The surface covered by this binder had two neighboring parts: an exposed stretch of strand and loop, and a helix with tyrosines set among polar and charged residues. It belonged to a flavoprotein domain-containing protein from Bacillaceae, and the binder was an 89-residue minibinder.

Target sequence: MKDKKIVFGITGSIAAINVTNYIYELLSLYRVEVVLTKSASNFLNPNGLRPLADAVYTDAFDLSSNKVPHVNLVKDADHLVILPASANFLAKMANGVADDLLSLCVLNYSKPIFIGPSMNQTMWENKSTQRNVNSLKEDGHVFINTYASGFEASSGDTVLSEAALPSPNQLMYYLREQENSDLVNS

Starting binder sequence: MTEKELILEIVMTADEIAKYGIEISLFSFNGQLTLAADREFREHFNIFKDVKGFEVIEDGNAVVVRFDQSEESKERALEKARELLKRLQ

Here is the predicted structure of the unmutated complex.
Amino acid sequence: MKDKKIVFGITGSIAAINVTNYIYELLSLYRVEVVLTKSASNFLNPNGLRPLADAVYTDAFDLSSNKVPHVNLVKDADHLVILPASANFLAKMANGVADDLLSLCVLNYSKPIFIGPSMNQTMWENKSTQRNVNSLKEDGHVFINTYASGFEASSGDTVLSEAALPSPNQLMYYLREQENSDLVNS
Amino acid sequence: MTEKELILEIVMTADEIAKYGIEISLFSFNGQLTLAADREFREHFNIFKDVKGFEVIEDGNAVVVRFDQSEESKERALEKARELLKRLQ
Repeated sequence: MKDKKIVFGITGSIAAINVTNYIYELLSLYRVEVVLTKSASNFLNPNGLRPLADAVYTDAFDLSSNKVPHVNLVKDADHLVILPASANFLAKMANGVADDLLSLCVLNYSKPIFIGPSMNQTMWENKSTQRNVNSLKEDGHVFINTYASGFEASSGDTVLSEAALPSPNQLMYYLREQENSDLVNS
Repeated sequence: MTEKELILEIVMTADEIAKYGIEISLFSFNGQLTLAADREFREHFNIFKDVKGFEVIEDGNAVVVRFDQSEESKERALEKARELLKRLQ
């Protein structure tokens, strides 16, 4: 019944423990195929996702073999979403490093990628992170950042966080915005 | 106020509004800022409709207001969020 497909990429961040909420919401409108990085598996057991998602891929395939699963994964994907996107994975994306299944998917995907960054404020503000973010924006990729306040115990201050994840509904909103824009401009 | 201080003030005002049962999120998308709430709170978002450059949209289960990253737009958003909070008190 679903005629649109999302490849949902999960990278290594503590926020990965909550990705089932996103997959559940996306399944209302999309076929959802999940790709986890090796680091993401430190936060989330991929076997817990197999009953939920339409497919779950880990970095189990030998990328030096004749199999090229990344081409098939993104060939018909209407969206590629990276959420949570760690600072490390953003650096790989920005610099064309394609050393795992998910980064190979990124390199083989020709449409805008939706990116939900997840890191603490110090990492977000780092000049290297910001250069990588700006490079990816110049490439046409779409960042979805939620702003949050938090208590910093060491200072006693309320501080800003710029790289919190959007809610599942907010992600759905922006995916639908992109689809509507594509229809109008096509 | 710096741009980050303005954003923090908007977030803190949204946190105060949330004490009255209205969850408002601030996030960025494609170079724009968005305040979003559940669609049932859409009448509270009418306060944003008279701000030049603000786009108020009802879509699916949400009401949102979108505005640019300019200091002026952030200042107007903060002003309107504080007005919304005042009306709840």

All structures here were computed, so read every effect on binding as a prediction, not a measurement.

At the start, the binder's first helix lay across target residues Y147 to S149 and T158 to L160. Its first strand made backbone hydrogen bonds with the target's N145 and Y147, and its sheet faced the target helix carrying Q170, Y173, Y174 and E177. Each candidate was a single mutation of the incumbent, meaning the best design so far, and was compared with it.

The first candidate was L8W, in the binder's first helix, where leucine rested against the target's S149, T158, V159 and L160. It underperformed in silico and was dropped. Tryptophan reached the same residues, which suggests that its large ring added no useful contact and fitted the site less comfortably.

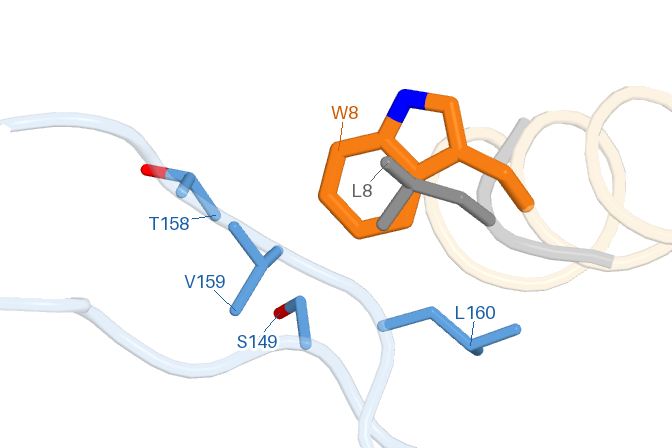
L8W beside target S149, T158, V159 and L160, with the old side chain in gray, the new one in orange and target residues in blue. Only one of the repeated predictions is pictured each time, with dashes for its possible hydrogen bonds; some don't hold up in repeat predictions, and the text doesn't count them.

F27K changed a first-strand phenylalanine that lay against the target's T146, Q170 and Y174. The mutation was predicted to be tolerated, with no gain, so the incumbent stayed. Lysine contacted target I144, T146 and Y174, while binder S28 lost its backbone hydrogen bond to target N145 and binder F29 lost touch with target F114 and V142. Lysine's long hydrocarbon stem may have partly stood in for the ring.

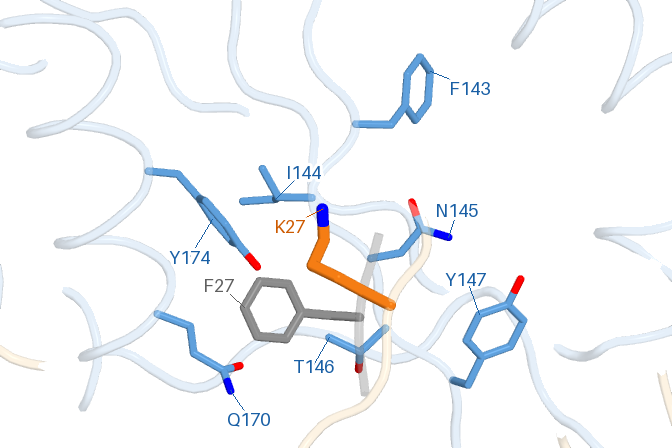
F27K with the target's F143 to Y147 stretch, Q170 and Y174.

Back on the first helix, M12T replaced a methionine that leaned on the target's T158. This candidate scored about level with the incumbent and was not kept. Threonine only grazed target S149 and T158, so the methionine contact probably contributed little.

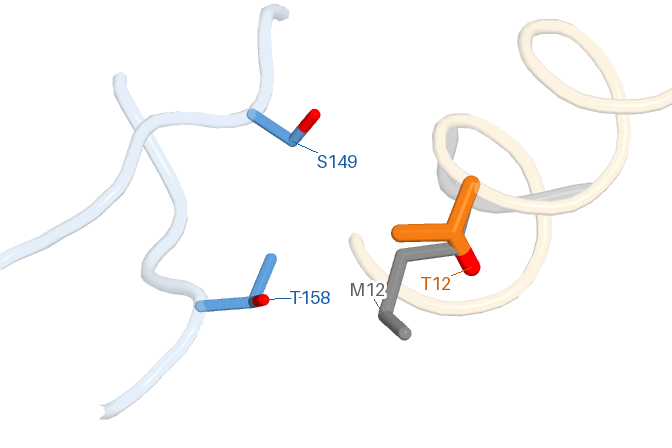
M12T near target S149 and T158.

L26G removed a first-strand side chain that sat against the target's Y147, at a position that also shared a backbone hydrogen bond with that tyrosine. The variant was predicted to bind more weakly and was discarded. Glycine kept the hydrogen bond and added one from its backbone to target T146, but the side-chain contact was gone, as was that between binder F29 and target F114. The likely costs were a less covered tyrosine and a more flexible strand.

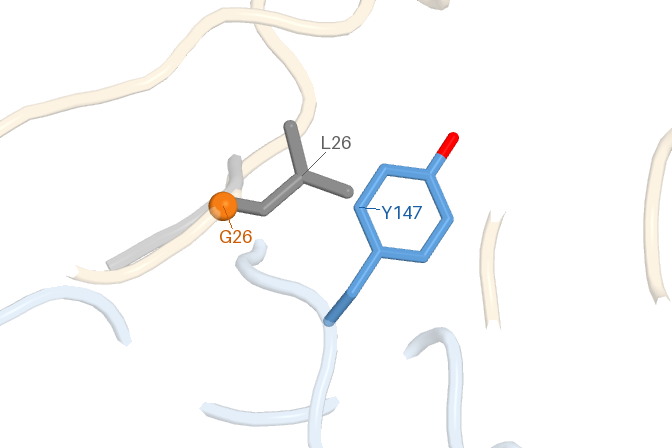
L26G next to target Y147.

N30M altered a binder loop residue that only brushed the target's V142. It outperformed the starting design in silico and became the incumbent. Methionine itself found no consistent partner on the target. Nearby, binder F27 gained contact with target Y173, binder F29 gained E177 while losing F114, and binder S28 lost its contacts with target N145 and Y147. The strand may have settled differently, but these mixed changes do not clearly explain the gain.

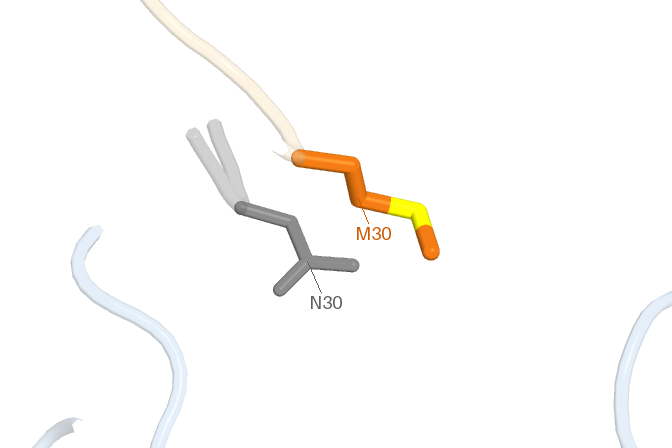
N30M in its binder loop, with no target residue close enough to be drawn.

I57K put a positive charge on the binder's third strand, where isoleucine had made no lasting contact with the target. The predicted effect was neutral, and isoleucine was retained. Lysine did form a salt bridge with target E177. That glutamate had a partner in binder R66 from the start, and exposed charge pairs often barely repay the cost of displacing water, either of which could have limited the benefit.

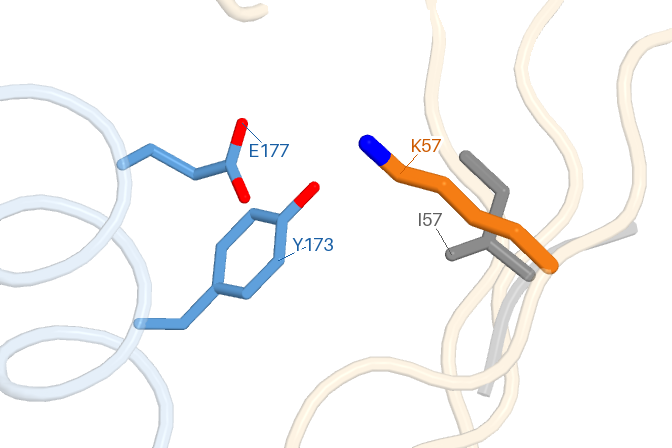
I57K with target Y173 and E177.

L8I swapped in an isomer for the helix leucine that touched target S149, T158, V159 and L160. The candidate scored far below the incumbent and was rejected. The binder could not be placed reliably on the target, leaving no new contacts to interpret. Isoleucine branches closer to the backbone and suits helices somewhat less well. Together with L8W, this suggests that the site depended on leucine's shape as well as its hydrophobicity.

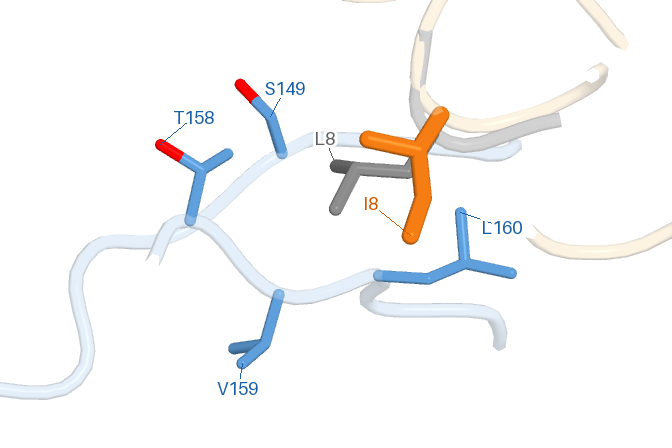
L8I with target S149, T158, V159 and L160.

K4I replaced a first-helix lysine that formed salt bridges with the target's E125 and E162 and lay along L160. The mutation was predicted to be damaging and went no further. Isoleucine preserved the L160 contact but lost both salt bridges, pointing to charge as the useful feature here.

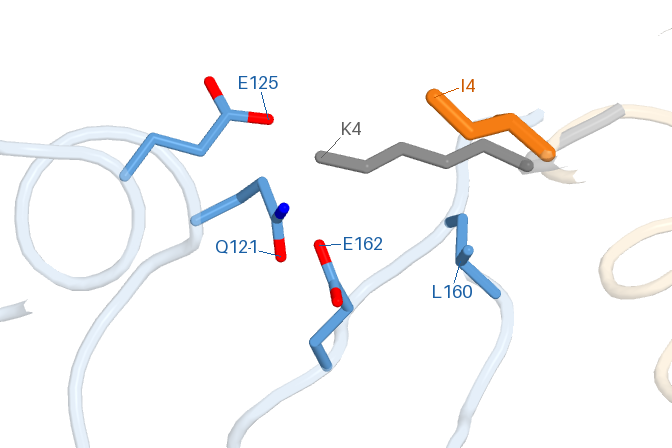
K4I among target Q121, E125, L160 and E162.

Two turns along that helix, V11P changed a valine nestled against target Y147, A148 and S149. It underperformed by a wide margin in silico, leaving the incumbent in place. No dependable bound arrangement emerged. Proline cannot donate the backbone hydrogen bond that a helix needs, so it probably distorted a segment carrying much of the interface.

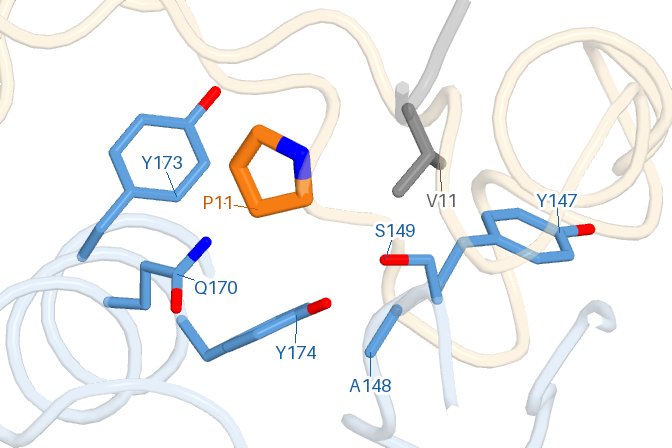
V11P laid onto the earlier design's pose, with target Y147, A148, S149, Q170, Y173 and Y174.

A62L enlarged an alanine on the binder's fourth strand that had no regular contact with the target. This mutation was predicted to be advantageous, and it joined N30M in the incumbent. Leucine reached target N169, Q170 and Y173, although binder L33 eased away from target Y147. The longer side chain plausibly covered a part of the target helix that alanine was too short to reach.

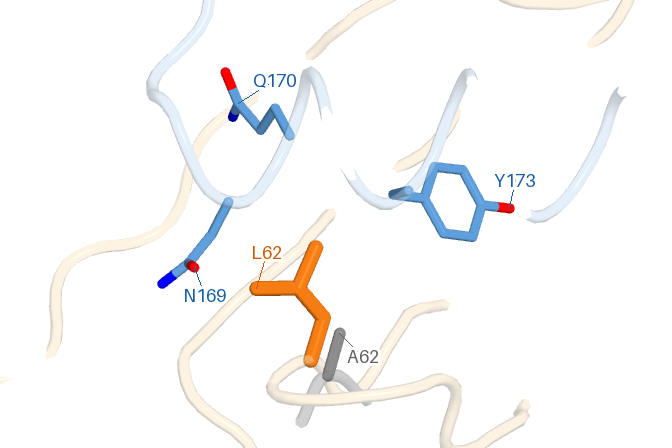
A62L facing target N169, Q170 and Y173.

M30N restored the binder's original loop residue, replacing a methionine that by now skimmed target Q178 and S181. Predicted binding was essentially unchanged, so M30 stayed. Asparagine made no persistent target contact. Whatever methionine had offered earlier seemed to matter less once L62 was present.

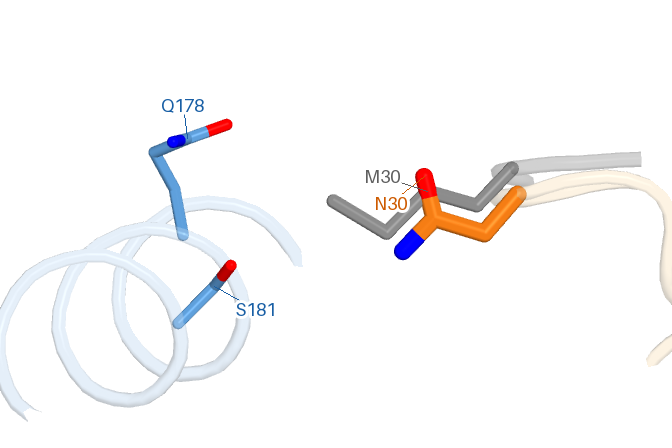
M30N with target Q178 and S181.

I57K was then tried with L62 in place, the binder's isoleucine still lacking a stable target partner. It scored on a par with the incumbent and was not adopted. The salt bridge to target E177 formed again, supporting the view that this extra pair was worth little.

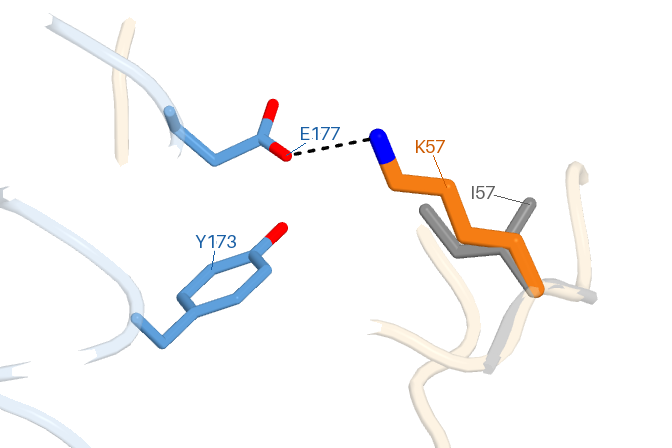
I57K alongside target Y173 and E177.

D59N neutralized a third-strand aspartate that touched target Y173 and formed a salt bridge with R176, but also sat near the negative charge of E177. The change was predicted to be tolerated, and the incumbent stood. Asparagine kept the Y173 contact and hydrogen-bonded to both R176 and E177, while binder L8 regained contact with target S149. Losing an attraction and a repulsion together may have roughly canceled out.

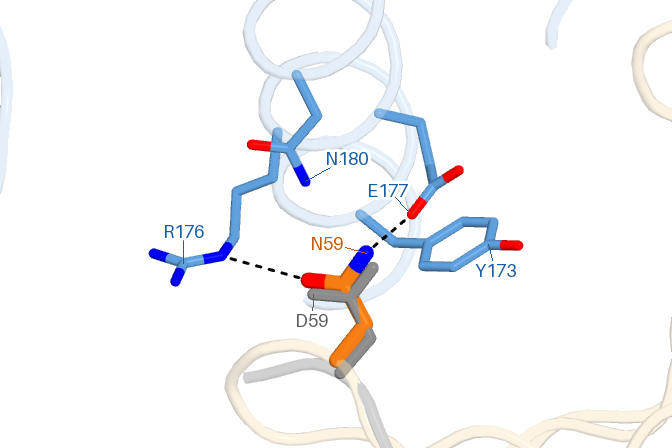
D59N near target Y173, R176, E177 and N180.

L33G stripped the side chain from a second-strand leucine that made only glancing contact with target Y147. The candidate was predicted to bind far more weakly and was set aside. Its modeled position on the target was too uncertain to read. So slight a contact hardly explains the result; more likely, leucine supported the binder's own fold and glycine destabilized the sheet.

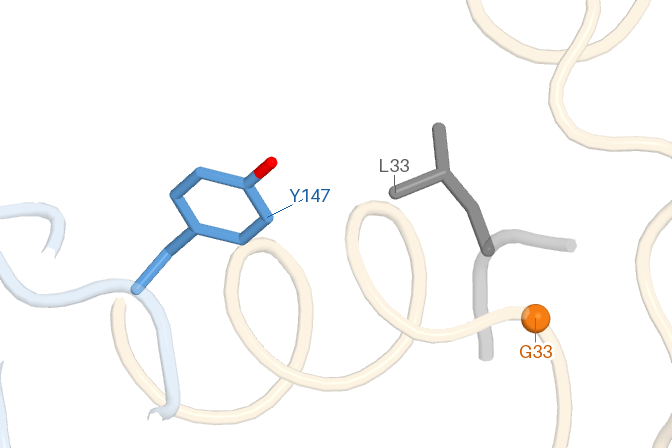
L33G superimposed on the earlier design's pose, with target Y147.

F29Y added a hydroxyl to a first-strand ring that contacted target V142, Y174 and E177. It scored neither clearly above nor below the incumbent, so phenylalanine remained. Tyrosine touched the same residues, suggesting that the hydroxyl was accommodated without adding much.

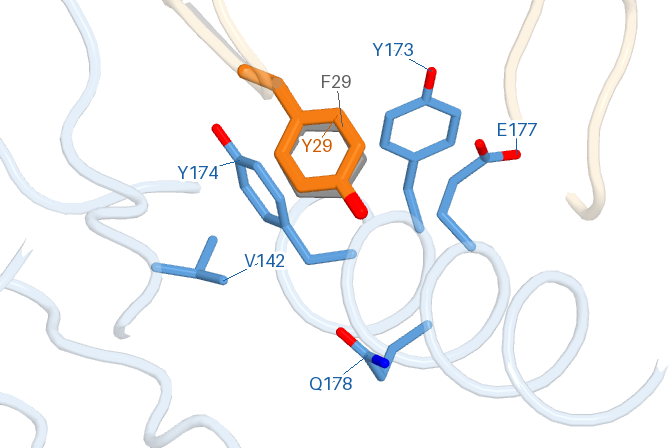
F29Y with target V142, Y173, Y174, E177 and Q178.

The best design overall carried N30M and A62L. It scored far above the starting design in silico, and its interface was modeled with confidence.

Final binder sequence: MTEKELILEIVMTADEIAKYGIEISLFSFMGQLTLAADREFREHFNIFKDVKGFEVIEDGNLVVVRFDQSEESKERALEKARELLKRLQ

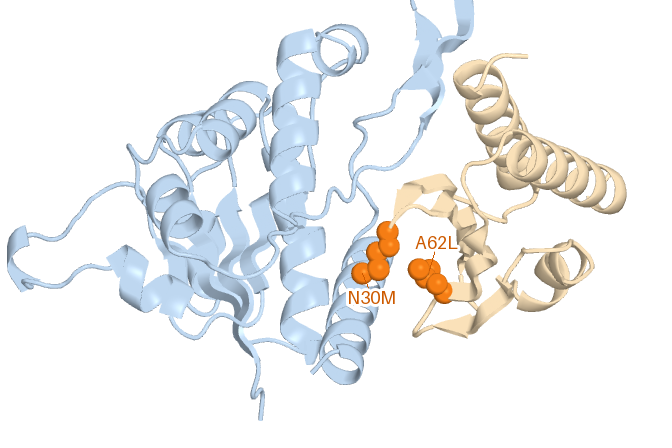
The whole final complex, with the target in pale blue, the binder in pale orange and the side chains that differ from the start as orange spheres.

For this target, the predictions favored a binder helix with a positive charge at position 4 for target E125 and E162, leucine at 8 against T158 to L160, and valine over proline at 11 beside Y147 to S149. In the binder's sheet, they favored leucine at 26, covering target Y147 alongside the backbone pairing, and leucine at 62, reaching N169, Q170 and Y173. Leucine at 33 also mattered, probably for the fold.

There was more latitude at binder positions 12, 27, 57 and 59, either aromatic tried served at 29, and methionine at 30 showed an advantage only before L62 was added. An extra salt bridge to target E177 brought no predicted gain. The changes predicted to be damaging were a bulky or beta-branched residue at 8, loss of the charge at 4, proline within the contact helix, and glycine at 26 or 33.